# Mutating a nanobody against an Ohtaekwangia SmpA / OmlA family protein

The target was a SmpA / OmlA family protein from Ohtaekwangia.

Target sequence: MRSFNWYSVLIILLIFTSCRKSVPELKDIEVQSWMNDRNGCSGTRTATIDALKEQKRNFLGLSEMEIVQVFGKPDRNELYKRNQKFFYYYLQPAPECPTHTDNALRLAIRFNAVGLAKEISIE

Starting nanobody, numbered sequentially along the chain: QVQLVESGGGLVQPGGSLRLSCAASGIFTEFQLAGWYRQAPGKQRELVARSLHNGYTSYADSVKGRFTISRDNDKSTVYLQMNSLKPEDTAVYYCNIDYYDDDEDEADESWGQGTQVTVSS

Every binding outcome here came from scoring the interface of a predicted structure, and nothing was measured.

## p.Tyr56Asn

Predicted affinity fell with p.Tyr56Asn in the nanobody's CDR2. An aromatic ring gave way to a small amide, but neither design could be placed reliably on the target, so contacts could not explain the loss. The starting design remained the reference.

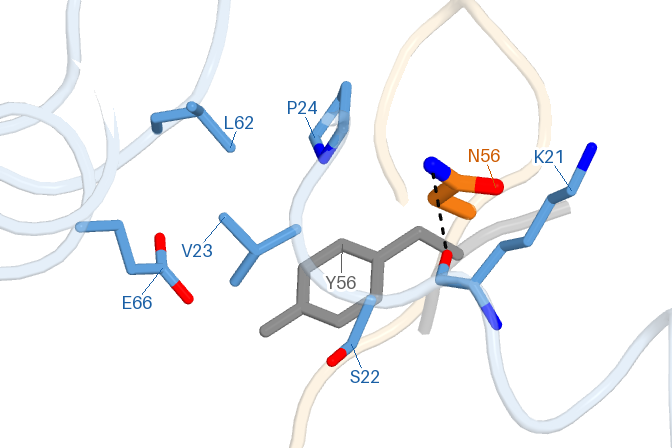
The p.Tyr56Asn site, with the old side chain gray, the new one orange, and target residues including Ser22, Val23 and Glu66 blue. These views use one predicted model apiece and draw its polar contacts as dashes; only those that persist from model to model count as bonds in the text.

## p.Phe31Tyr + p.Asp105Met

Combining p.Phe31Tyr in CDR1 with p.Asp105Met in CDR3 left predicted affinity essentially unchanged. The binding mode stayed uncertain, and neither mutation was kept.

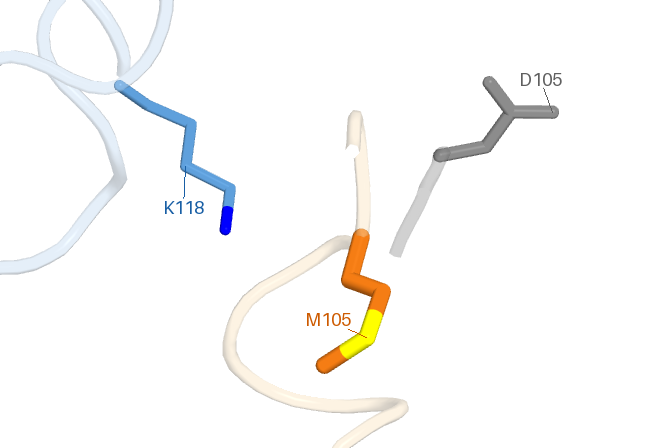
The p.Asp105Met mutation near target Lys118, with the old binder superposed on the new pose.

## p.Arg50Glu + p.Gly55Tyr

The CDR2 variant p.Arg50Glu + p.Gly55Tyr was a poorer predicted binder. It reversed a charge and replaced a flexible glycine with a bulky ring, but without a trustworthy complex the cause remained open.

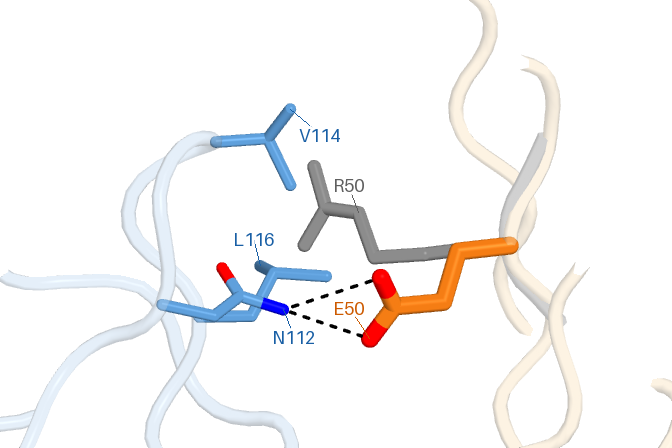
The p.Arg50Glu mutation beside target Asn112, Val114 and Leu116, with the old binder superposed on the new pose.

## p.Ala107Leu

With p.Ala107Leu in CDR3, predicted affinity rose sharply, and this variant became the reference. A well-defined complex now emerged. Leu107 lay against target Leu60 and Lys118 and made a main-chain hydrogen bond with Lys118. Alanine has the same backbone, so the gain probably came from the longer side chain covering Leu60 and the aliphatic part of the lysine, steadying that pairing.

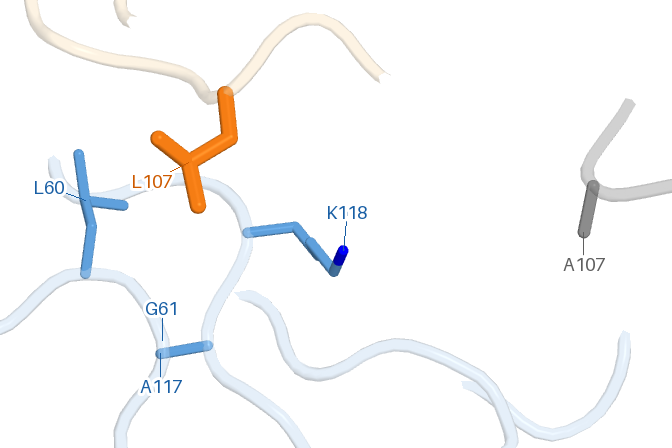
The p.Ala107Leu mutation beside target Leu60 and Lys118, with the old binder superposed on the new pose.

## p.Gln32Leu + p.Asn54Thr

The variant p.Gln32Leu + p.Asn54Thr was predicted to bind much worse than the new reference. In CDR1, Gln32 had hydrogen-bonded to the backbone of target Asn58 and Leu60, whereas Leu32 only grazed target Arg57. In CDR2, Thr54 settled against target Asn58, but binder Leu52 left target Pro24. Either mutation could have been responsible.

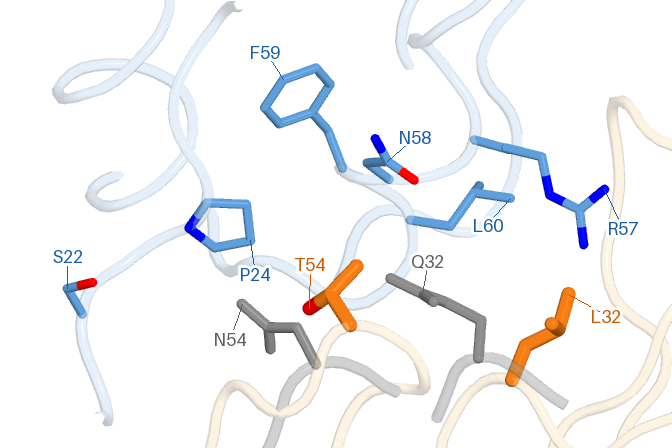
The p.Gln32Leu + p.Asn54Thr sites with target Pro24, Arg57, Asn58 and Leu60.

## p.Phe31Ile + p.Gln32Leu

Predicted affinity fell steeply with p.Phe31Ile + p.Gln32Leu. Binder position 31 had no lasting contact either way, and Leu32 lost the glutamine's hydrogen bonds and packing. In CDR3, Tyr100 left target Leu60, and Asp105 lost its hold on target Ile120 and Ser121, suggesting that the disturbance spread beyond CDR1.

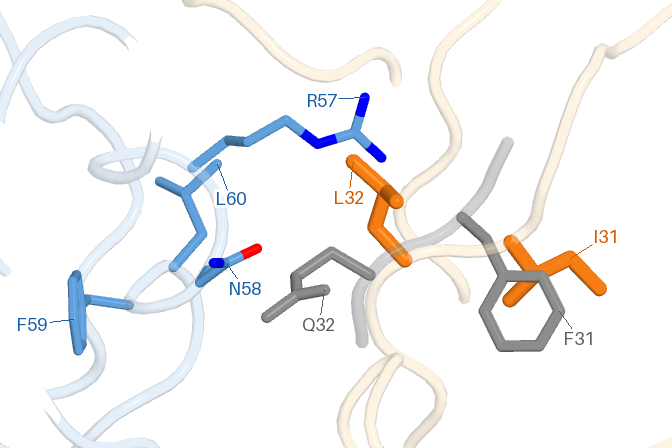
The p.Phe31Ile + p.Gln32Leu sites with target Arg57 through Leu60.

## p.Phe28Asp + p.Asn54Thr

Pairing p.Phe28Asp with p.Asn54Thr gave a far poorer predicted binder. Thr54 met target Pro24 and Asn58, and binder Tyr56 replaced Leu52 against Pro24, while binder Gln32 lost its hydrogen bond to target Leu60. Binder position 28 had no persistent contact before or after, so any cost of the aspartate was presumably indirect, perhaps through the shape of CDR1.

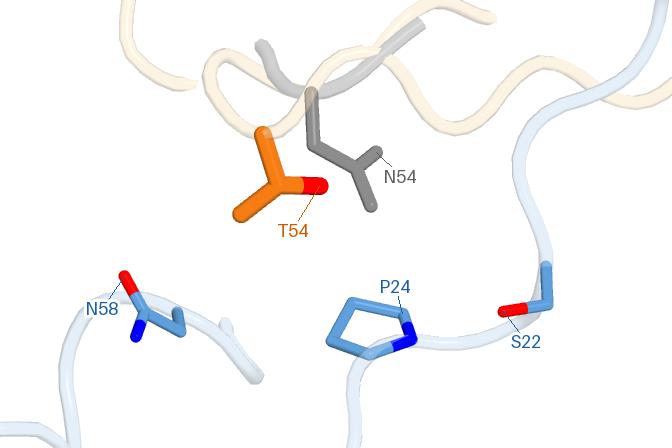
The p.Asn54Thr mutation among target Ser22, Pro24 and Asn58.

## p.Tyr100Trp + p.Leu107Gln

The CDR3 variant p.Tyr100Trp + p.Leu107Gln was predicted to bind far worse. Trp100 stayed against target Arg57 but lost Leu60, and Gln107 kept none of the leucine's contacts. Binder Asp105 also lost its salt bridge to target Lys56 and its backbone bond to Ile120. This fitted a need for a nonpolar anchor at 107, although the tryptophan may have contributed.

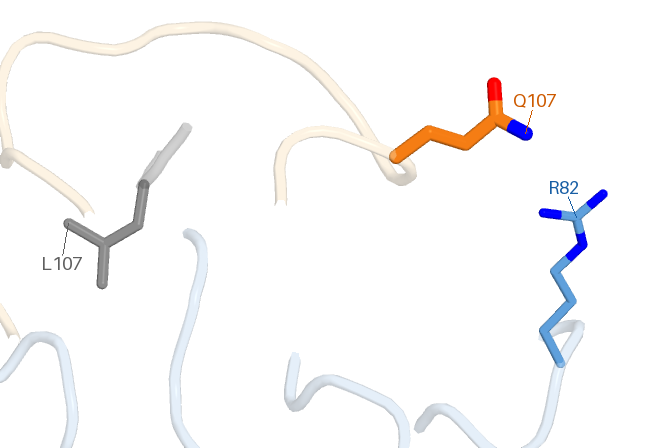
The p.Leu107Gln mutation near target Arg82, with the old binder superposed on the new pose.

## p.Arg50Lys + p.Leu52Arg

A large fall in predicted affinity followed p.Arg50Lys + p.Leu52Arg, and the complex became ill-defined. Binder Arg50 had made a salt bridge to target Glu66, hydrogen-bonded to the Gly61 backbone and rested on Leu116, a combination lysine might struggle to reproduce. Arg52 meanwhile put a charge where leucine had touched the target's nonpolar Pro24 and Leu62.

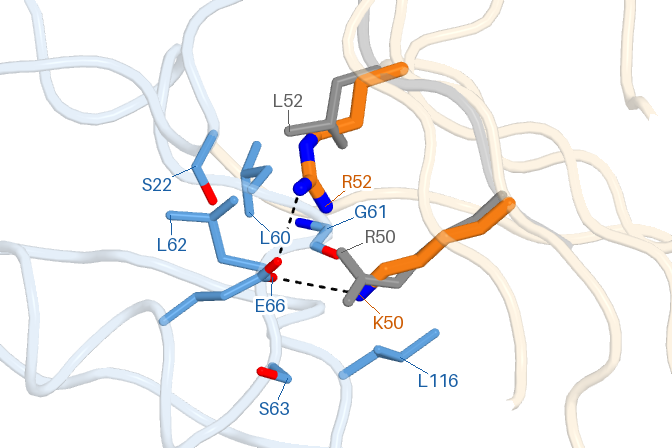
The p.Arg50Lys + p.Leu52Arg sites with target Gly61, Leu62, Glu66 and Leu116.

## p.Gly55Leu + p.Tyr56Leu + p.Glu104Phe

The variant p.Gly55Leu + p.Tyr56Leu + p.Glu104Phe was a much poorer predicted binder, with no reliable placement. Binder Tyr56 had lain along target Ser22 and Val23 and hydrogen-bonded to Glu66, and binder Glu104 had formed a salt bridge with target Arg57. The new side chains could supply neither polar interaction. Binder Gly55 had only brushed target Lys21, but may have mattered for the CDR2 turn.

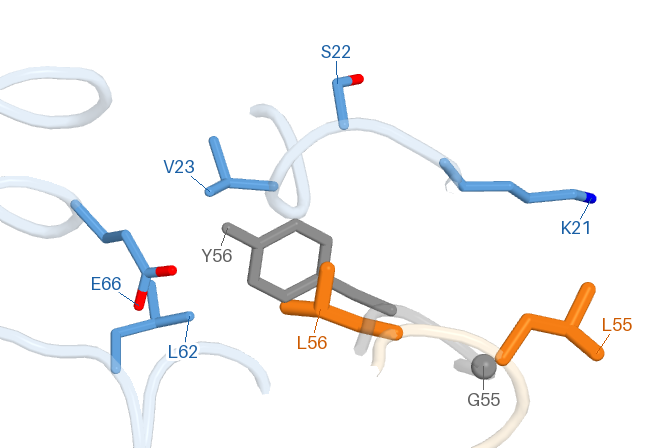
The p.Gly55Leu + p.Tyr56Leu sites with target Lys21, Ser22, Val23 and Glu66.

## p.Asn54Thr + p.Tyr100Leu

Predicted affinity rose with p.Asn54Thr + p.Tyr100Leu, and both mutations entered the reference. Thr54 sat against target Pro24 and Asn58, where asparagine had made only glancing contacts. Leu100 kept target Arg57 but gave up Leu60. Binder Gln32 also left Leu60 and gained a hydrogen bond to Arg57, while binder Glu104 gained one to target Lys56. Since Thr54 had appeared in two losing variants, its value seemed to depend on its partners.

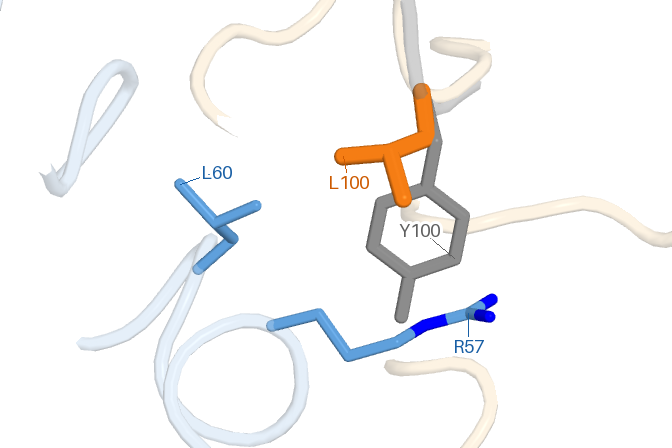
The p.Tyr100Leu mutation beside target Arg57 and Leu60.

## p.Leu100Val + p.Glu106Met + p.Leu107Trp

Together, p.Leu100Val + p.Glu106Met + p.Leu107Trp made a far poorer predicted binder. The shorter Val100 scarcely reached target Arg57. Met106 removed a like-charge approach to target Glu119, but also the salt bridge to Arg110. Trp107 merely skimmed target Lys118, and the backbone bonds to target Lys118 and Ile120 both disappeared. The indole may have been too large, though its effect was not isolated.

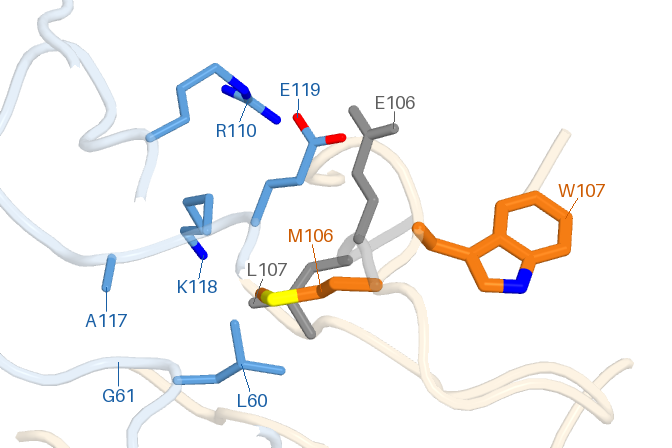
The p.Glu106Met + p.Leu107Trp sites with target Leu60, Arg110, Lys118 and Glu119.

## p.Thr54Gln + p.Glu109Val

With p.Thr54Gln + p.Glu109Val, the nanobody was predicted to bind much worse, and its orientation became uncertain. Valine could not replace the salt bridge from binder Glu109 to target Lys118, and the longer glutamine may have fitted poorly against target Pro24 and Asn58.

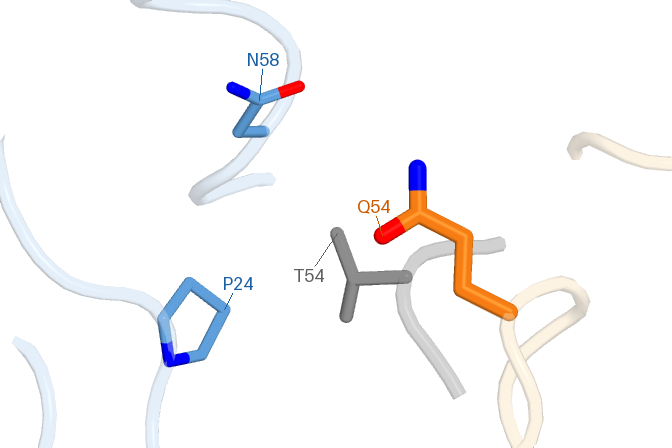
The p.Thr54Gln mutation beside target Pro24 and Asn58.

## p.Asp101Glu + p.Asp103Gly

The CDR3 variant p.Asp101Glu + p.Asp103Gly was a better predicted binder and became the reference. Neither position engaged the target consistently, before or after. Elsewhere, binder Gln32 and Leu100 both reached target Leu60 and binder Asp105 closed against target Ile120, although binder Glu104 lost its hydrogen bond to target Lys56. The benefit looked indirect, possibly from a more flexible loop seating better.

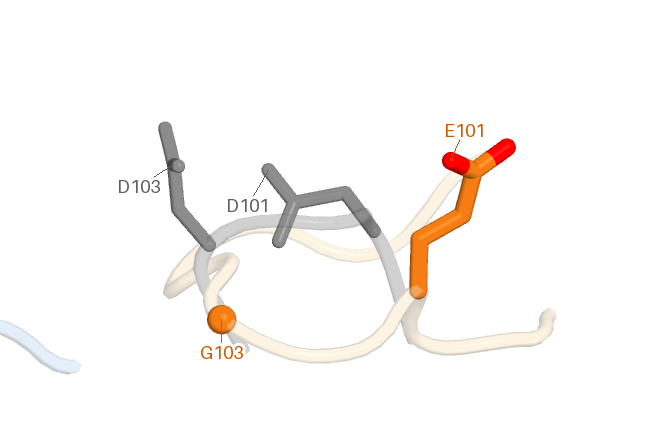
The p.Asp101Glu + p.Asp103Gly sites, with no target residue near enough to draw.

## p.Leu52Arg

On its own, p.Leu52Arg made predicted affinity fall steeply, leaving no dependable complex. In the reference, Leu52 had rested on target Gly61 and Leu62, a patch probably unsuited to a long, charged side chain. This time the loss could be assigned to Arg52, since binder Arg50 was intact.

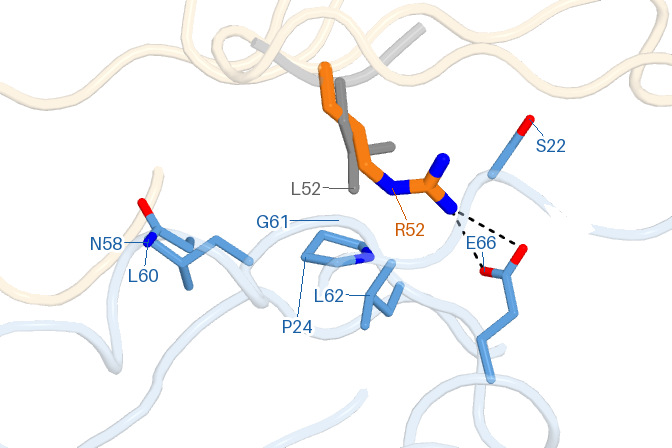
The p.Leu52Arg mutation among target Pro24, Gly61 and Leu62.

## p.Thr29Tyr + p.Phe31Ile + p.Gln32Leu

The CDR1 variant p.Thr29Tyr + p.Phe31Ile + p.Gln32Leu was predicted to bind better and took over as the reference. Leu32 exchanged the glutamine's hydrogen bonds to target Arg57 for packing against it, and stayed on target Leu60. Binder positions 29 and 31 still made no lasting contact. Ile31 and Leu32 had fared badly together earlier, so the reversal presumably reflected Tyr29, the intervening CDR2 and CDR3 mutations, or both.

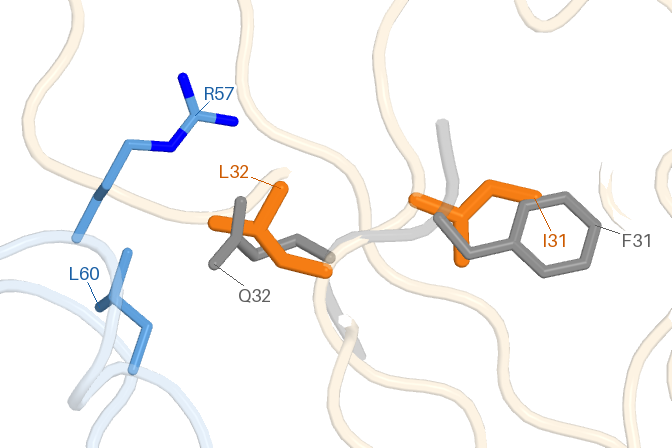
The p.Phe31Ile + p.Gln32Leu sites with target Arg57 and Leu60.

## p.Gly55His + p.Thr57Asp + p.Glu109Pro

Predicted affinity fell heavily with p.Gly55His + p.Thr57Asp + p.Glu109Pro, and no convincing binding mode remained. Proline removed the carboxylate that had paired with target Lys118 and may have distorted CDR3. Binder Gly55 and Thr57 had made little or no contact, but replacing them could also have disturbed CDR2.

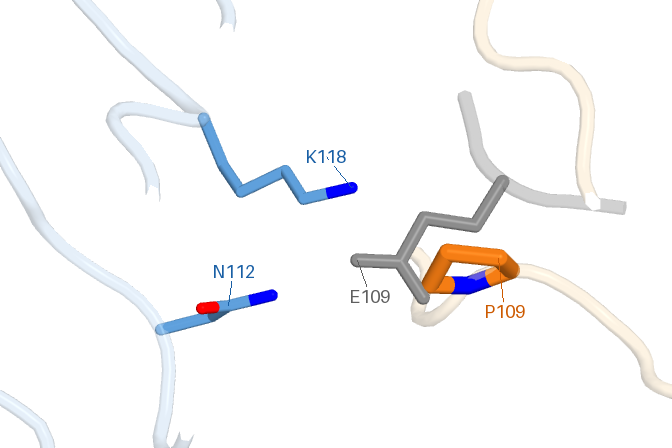
The p.Glu109Pro mutation near target Asn112 and Lys118, with the variant superposed on the reference pose.

## The resulting design

The best design carried p.Thr29Tyr + p.Phe31Ile + p.Gln32Leu + p.Asn54Thr + p.Tyr100Leu + p.Asp101Glu + p.Asp103Gly + p.Ala107Leu. It was a far better predicted binder than the start, with a confidently modelled interface.

Final sequence: QVQLVESGGGLVQPGGSLRLSCAASGIFYEILLAGWYRQAPGKQRELVARSLHTGYTSYADSVKGRFTISRDNDKSTVYLQMNSLKPEDTAVYYCNIDYLEDGEDELDESWGQGTQVTVSS

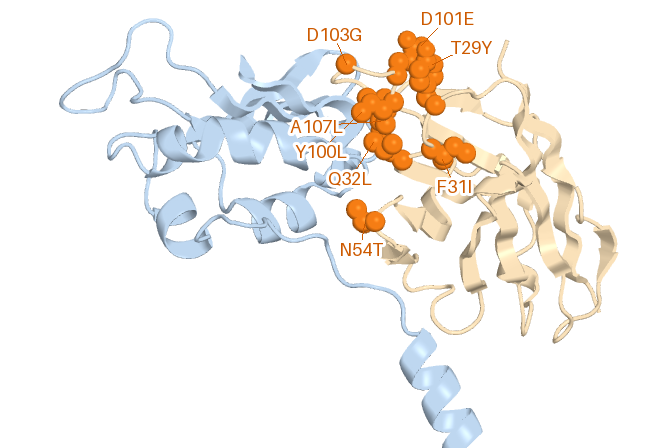
The final complex, with the target pale blue, the binder pale orange, and side chains changed from the start as orange spheres.

## What the predictions favored

The predictions favored medium-sized nonpolar side chains around target Leu60, Gly61 and Leu62, supplied by binder leucines 32, 52, 100 and 107. Single mutations supported Leu107 and Leu52 most directly, while Leu32 depended on context. Binder Asp105 and Leu107 also paired backbone to backbone with the target strand at Ile120 and Lys118.

Complementary charges surrounded this core. Binder Glu30, Asp105 and Glu106 met target Arg57, Lys56 and Arg110 respectively, and binder Asp98 and Glu109 shared target Lys118. In CDR2, Arg50 and Tyr56 held target Glu66, with a compact Thr54 against target Pro24 and Asn58.

The clearest thing to avoid was arginine at binder position 52. Glutamine or tryptophan at 107, and replacements of binder Arg50, Gly55, Tyr56, Glu104, Glu106 or Glu109, also accompanied large predicted losses, but those variants carried several mutations, so individual blame remained uncertain.